# Side-chain changes in a minibinder against a bacterial protein-tyrosine phosphatase

Target, a protein-tyrosine phosphatase from Pseudomonadota: MKLRILTVCTGNICRSPVAAALLRALRPDAVLASAGLAAEPGRSADPLTAEVALGLGIDLSGHRARRFSAAMGRETDLILAMAPRHCEDIVRIAPELTGRTFLLDHWCGAIGIPDPYGKPRACHESVVDAILRATESWAERL

Starting binder: MKTIEEELKERKEISDKAEKRFEATGNSLDNLTEENEEAYKLFIAFQEYLREKLLELLERKAE

Backbone model:
């Protein structure tokens, strides 16, 4: 009986793929997937995010973006969203998921993880580091 | 003593049952009407209750 966790952001190319990969590394006994509320299906991870993640040993080269759906959420035990707006959108789309939807950084101040898309490398590094700390906080509790 | 994995699985089952009960009374999560508004509010309140209780469990686990 494996714990199933879904990480969610907007595009599923920067934040949620990194979160899923990091949490999978910390909890190899769980099933991790990711999705985006406005994802274009099939897109690869953002190249700059992927480069930064590789520095932590996370290989995103096989990642392909998926569009979030209520069905995906129903199949999971826990949904971890990158920002408060994502939580709001998930609840609006699929109110039945309210009880399993939380911020990834809930234990780290709950301010949300900023979108690094289109930003300089330093922003991607800061975002990936924030995701690492947030996934560690969940791994300690799970 | 239940593991966190068991707690999360059980809570998903409880939530799934609540959704089925909401639908079995002729209500729909896809369409809000005046007829189902009160039932919908109760369903959402229950979802928020489940969320709050999980957070309480997880706070204790991290001590």
């Amino acid at each position: 009986m494996k714990l199933r966790i879904l990480t969610v952001c907007t595009g599923n190319i920067c934040r949620s793929p990194v979160a899923a990969a990091l949490l999978r590394a910390l909890r190899p006994d769980a099933v991790l997937a990711s999705a985006g509320l406005a994802a274009e299906p099939g897109r690869s991870a953002d190249p700059l995010t992927a480069e930064v993640a590789l520095g932590l040993g996370i290989d995103l080269s096989g990642h392909r973006a998926r569009r979030f759906s209520a069905a995906m959420g129903r199949e999971t035990d826990l949904i971890l969203a990158m920002a408060p707006r994502h939580c709001e959108d998930i609840v609006r789309i699929a109110p039945e998921l309210t009880g399993r939807t939380f911020l990834l950084d809930h234990w780290c101040g709950a301010i949300g993880i900023p979108d690094p898309y289109g930003k300089p490398r330093a922003c991607h590094e800061s975002v990936v580091d924030a995701i690492l700390r947030a996934t560690e906080s969940w791994a300690e509790r799970l | 003593m239940k593991t966190i994995e068991e707690e999360l699985k059980e809570r998903k089952e409880i939530s799934d049952k609540a959704e089925k009960r909401f639908e079995a009374t002729g209500n729909s999560l896809d369409n809000l009407t005046e007829e189902n508004e009160e039932a919908y509010k109760l369903f959402i309140a229950f979802q928020e209750y489940l969320r709050e209780k999980l957070l309480e469990l997880l706070e204790r686990k991290a001590e």

The binder's 63 residues formed two helices joined by a loop. Helix 1 lay along the target's N-terminus and its R74, D77 and R100, the loop reached target E96, and helix 2 ran from target P95 past F102 to W107 and R141.

All structures and outcomes described here were predicted, and none was measured. Each trial was compared with the template, meaning the best design up to that point.

## The binder loop

In trial 1, D30Y was computed to be favorable. The aspartate had made no lasting contact, whereas the tyrosine hydrogen-bonded to target E96. Replacing a negative charge with a longer hydrogen-bond donor probably suited this acidic neighbor. Y30 entered the template.

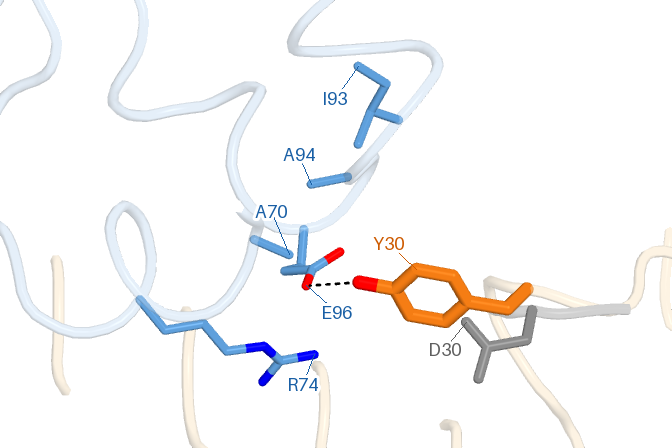
D30Y near target R74, I93 and E96, with the old side chain gray, the new one orange and target residues blue. Each close-up shows one of several predicted models, with close polar atoms joined by dashes; the description keeps to bonds found in a majority of the models.

L29R, in trial 2, was computed to be strongly unfavorable. The leucine had rested against target E96, and with arginine the binder could not be placed reliably. An opposite charge might have been expected to suit E96, so the contacts leave this result unexplained.

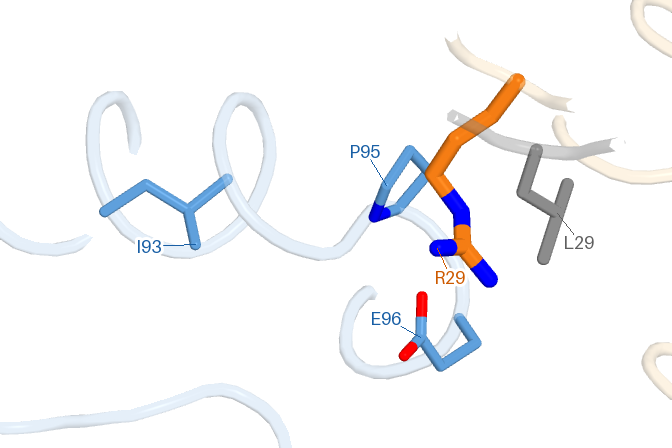
L29R beside target I93, P95 and E96.

Trial 3 introduced Y30W, which was computed to be unfavorable. Tryptophan lay against target I93, A94 and P95 but gave up the hydrogen bond to E96. The tyrosine hydroxyl was apparently worth more than the added nonpolar contact.

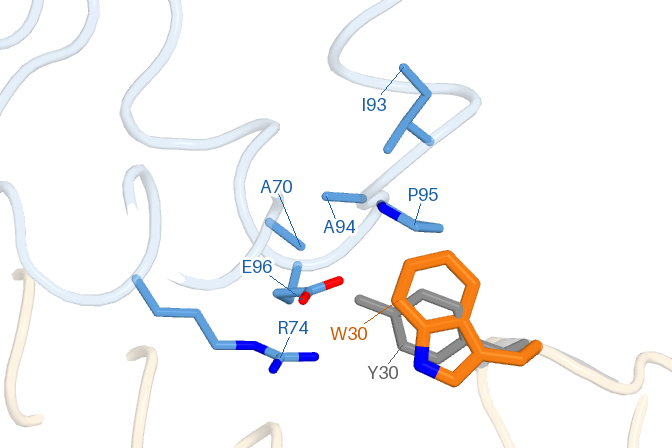
Y30W with target I93, A94, P95 and E96.

## Helix 1 and the end of helix 2

The combination I4T/E5K/E59G in trial 4 was computed to be highly unfavorable and yielded no dependable model of the complex. In the template, I4 had touched target L142, E5 had formed a salt bridge with target R27 near D29, and E59 had leaned on target W107. The changes shrank a hydrophobic side chain, reversed a charge and put flexible glycine in a helix, and any of these could have contributed.

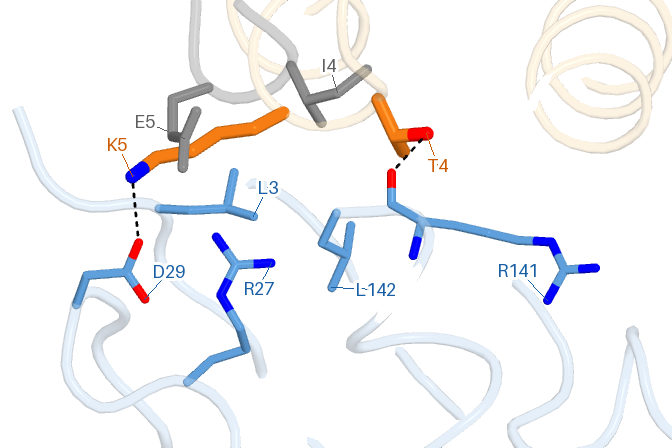
I4T and E5K near target L3, R27, D29 and L142.

For E6D, in trial 5, the computed effect was neutral. The shorter aspartate lost the glutamate's contact with target M1, which suggested that this contact mattered little. The template kept E6.

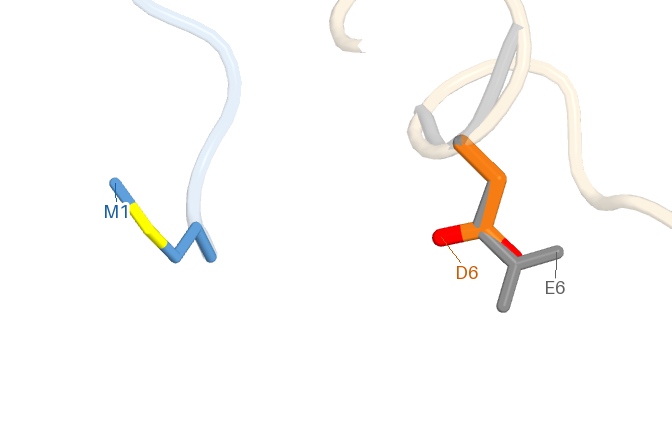
E6D next to target M1.

E59Y was likewise computed to be neutral in trial 6 and was not retained. Tyrosine lay against target W107 as glutamate had, and binder K61 gained a contact with target R141. An aromatic partner for W107 offered no evident advantage here.

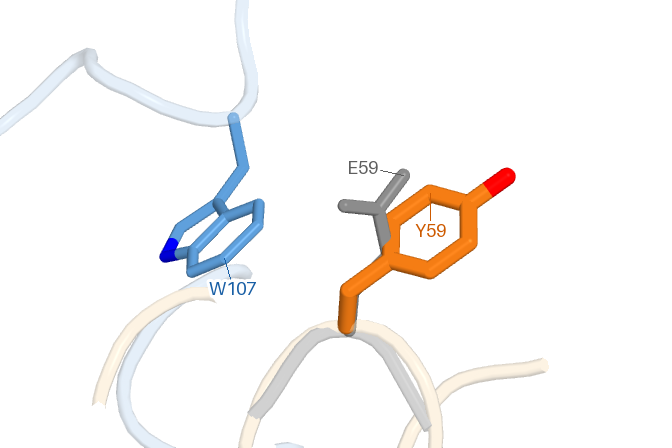
E59Y next to target W107.

In trial 7, R11K made essentially no computed difference. Neither side chain engaged the target consistently, and the exchange preserved the positive charge. R11 stayed.

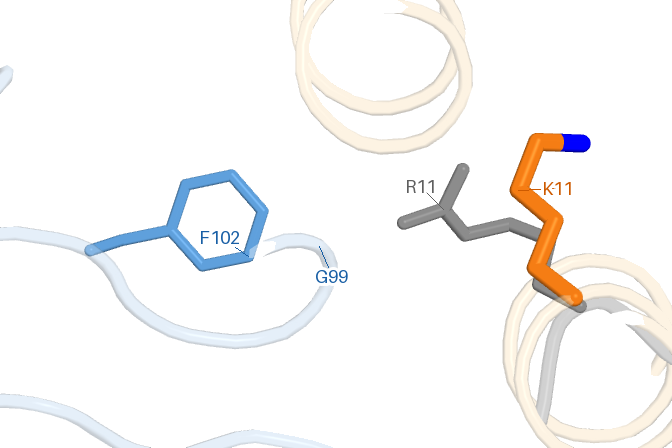
R11K with target G99 and F102.

## The surface around target F102

Trial 8 combined E19R/L54G/L58A and was computed to be strongly unfavorable, leaving the binder's placement uncertain. E19 had formed a salt bridge with target R74 beside E96, L54 had covered target F102, and L58 had nestled among target W107, W138 and R141. Truncating both leucines plausibly stripped away hydrophobic packing, although the charge reversal could also have contributed.

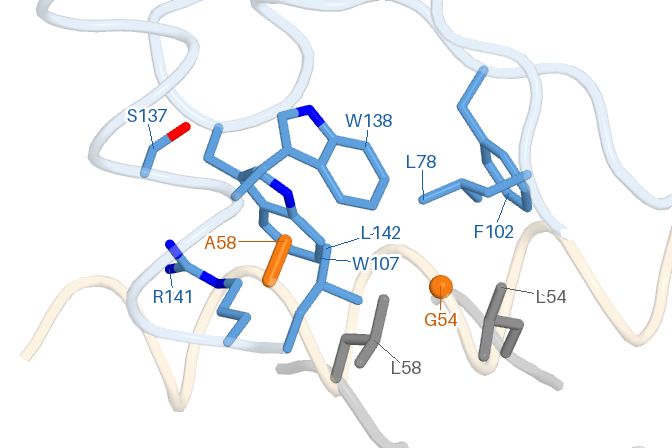
L54G and L58A, laid onto the earlier design's pose, with target F102, W107, W138 and R141.

R51F alone, in trial 9, was computed to be highly unfavorable. The arginine had stretched across target G99 and F102 and hydrogen-bonded to the backbone of T101. The variant gave no trustworthy complex, possibly because a rigid ring could neither follow that path nor donate the bond.

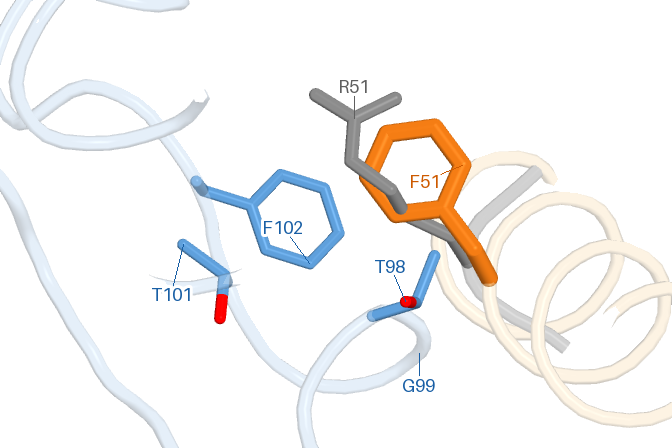
R51F near target G99, T101 and F102.

L54V was computed to be favorable in trial 10. Valine kept the contact with target F102, while binder L8 gained one with target L78 and binder L58 reached target L142. The smaller hydrophobic side chain may have let the helices settle closer to the target. V54 was carried forward.

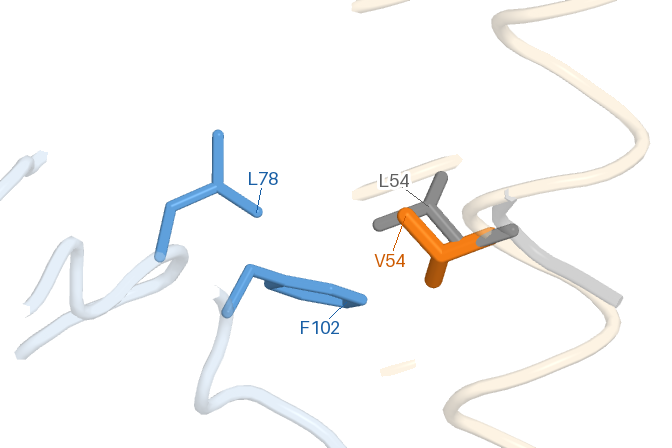
L54V with target L78 and F102.

In trial 11, R51M was computed to be unfavorable. Methionine preserved the packing against target G99 and F102 but not the hydrogen bond to the T101 backbone, and binder L8 lost target L78. A flexible chain thus seemed insufficient without a polar tip.

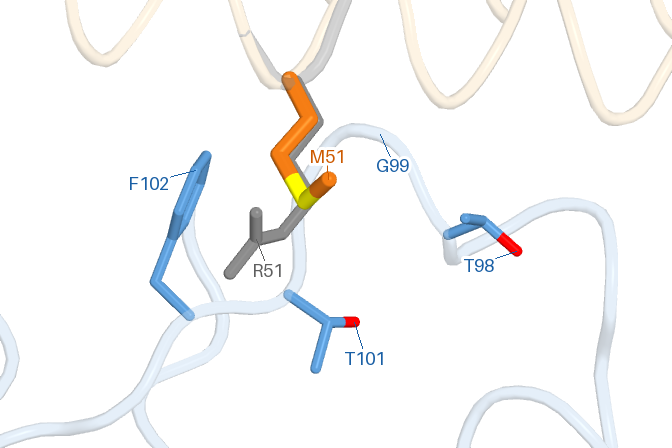
R51M near target G99, T101 and F102.

E19K/L29F/R51K, the subject of trial 12, was computed to be unfavorable. K19 still touched target E96, now without a like charge, F29 added target P95 to its E96 contact, and K51 reproduced the arginine's contacts, including the backbone bond. Elsewhere, binder L8, K12 and Y30 lost interactions with target L78, E75 and R74, respectively. No single change could be held responsible.

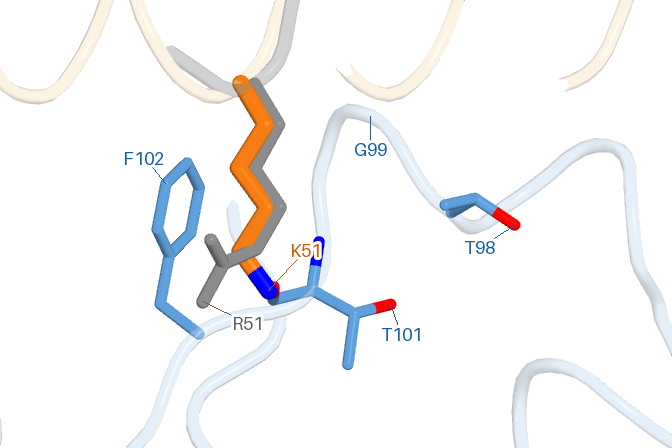
R51K near target G99, T101 and F102.

In trial 13, Q47R/R51Q/E59D was computed to be strongly unfavorable, and no reliable binding arrangement emerged. Q47 had touched target T98 and hydrogen-bonded to the G99 backbone, next to R51's bond with T101, while E59 had met target W107. Altering neighboring backbone partners together may have disrupted this patch, but the effects were not separable.

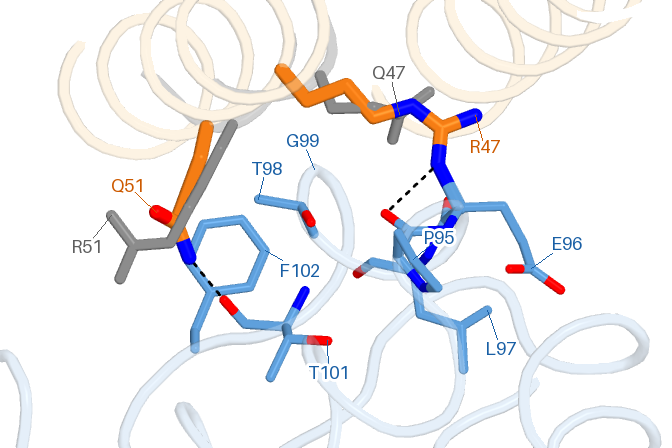
Q47R and R51Q along target T98, G99, T101 and F102.

## The flanks of the interface

K9R/D16E/E19L was computed to be unfavorable in trial 14. R9 kept the salt bridge with target D77 and the bond to the K2 backbone but lost M1, and L19 still touched target E96. E16 only grazed target R74 and R100, whereas D16 had formed a salt bridge with R100. Binder K12 gained a salt bridge with target D77 but left E75, and binder L8 and Q47 lost their links to target L78 and G99. The missing R100 bridge was one plausible cause among several.

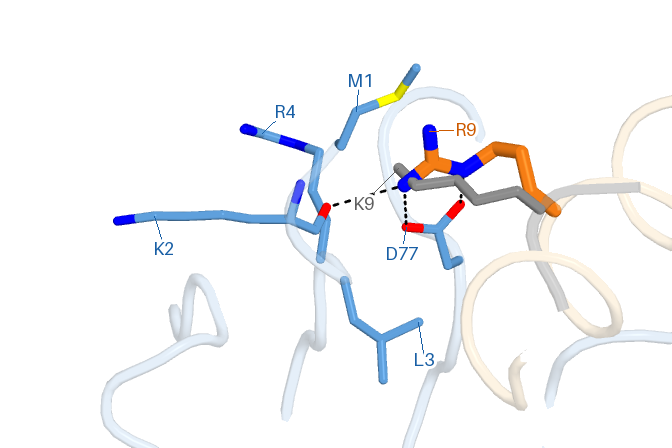
K9R near target M1, K2, R4 and D77.

Trial 15 introduced E19T/Y40F/F43Y, which was computed to be favorable and became the template. T19 removed a negative charge beside target E96 and only brushed that residue. F40 kept the contact with target P95, Y43 skimmed P95 and E96 where F43 had rested on E96, and binder Q47 lost its bond to the G99 backbone. Reduced repulsion may have helped, but E19R, E19K and E19L had also removed that charge in unfavorable combinations, so the source of the gain remained unresolved.

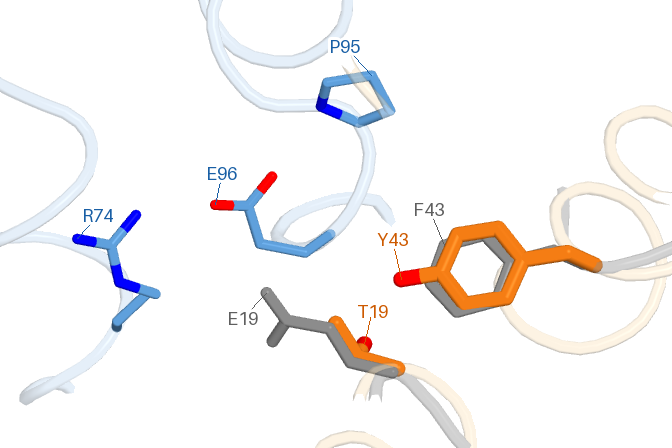
E19T and F43Y near target R74, P95 and E96.

In trial 16, E5K/Y43F/L58F was computed to be unfavorable. K5 exchanged the glutamate's hydrogen bonds to the target K2 and L3 backbone for one to M1, and F43 regained contact with target E96. F58 met the same target residues as the leucine, but binder L55 and E59 lost W107, and A62 lost R141. The bulkier ring may have displaced the helix end, although it was not tested alone. New contacts elsewhere, including a salt bridge from binder E23 to target R74, apparently did not compensate.

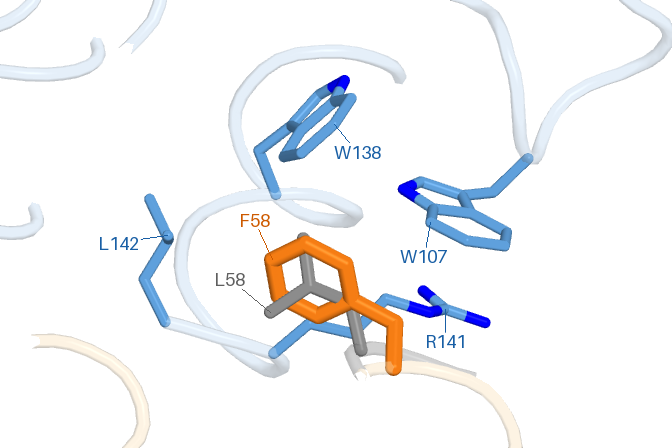
L58F among target W107, W138, R141 and L142.

L29N/K61L/A62K, in trial 17, was computed to be unfavorable. None of the new side chains held a contact, whereas L29 had rested on target E96, A62 had met target R141 and K61 had grazed it. Binder Y30 still touched E96 but lost its hydrogen bond, while the bridge from binder E23 to target R74 appeared again. A loosened loop or repulsion between K62 and R141 could each have contributed.

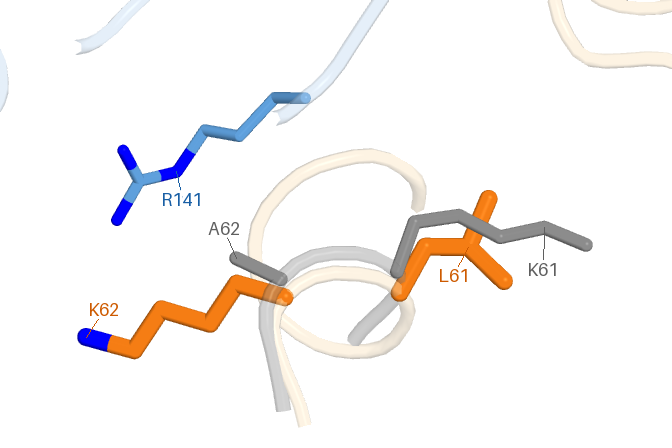
K61L and A62K beside target R141.

## The resulting design

The best design overall came from trial 15 and carried E19T/D30Y/Y40F/F43Y/L54V. It was computed to be much more favorable than the starting binder, and its interface was predicted with confidence.

Its sequence was: MKTIEEELKERKEISDKATKRFEATGNSLYNLTEENEEAFKLYIAFQEYLREKVLELLERKAE

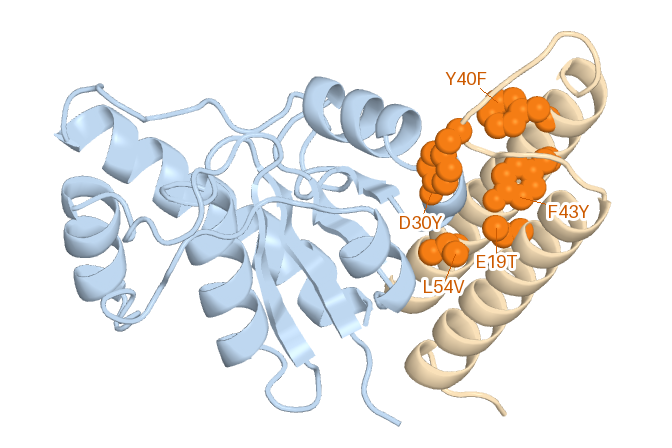
The final complex, with the target pale blue, the binder pale orange and side chains that differ from the start shown as orange spheres.

## What this target wants from a binder

The predictions favored a hydrophobic face on helix 2, with binder V54, L55 and L58 covering target F102, W107, W138 and L142. Valine was preferred over leucine at binder position 54. Position 51 did best with arginine, which combined packing against target F102 with a hydrogen bond to the T101 backbone. In the loop, the predictions favored leucine at 29 and a tyrosine at 30 that could hydrogen-bond to target E96.

The best design also paired binder K9 and D16 with target D77 and R100, and held T19, F40 and Y43 near target P95 and E96, although these positions were changed only in combinations. Binder positions 6, 11 and 59 tolerated the single changes tried.

The predictions argued against phenylalanine or methionine at binder position 51, arginine at 29, and aspartate or tryptophan at 30. Less certainly, they discouraged truncating 54 and 58 together, enlarging 58, reversing the charge at 5 or placing lysine at 62 beside target R141.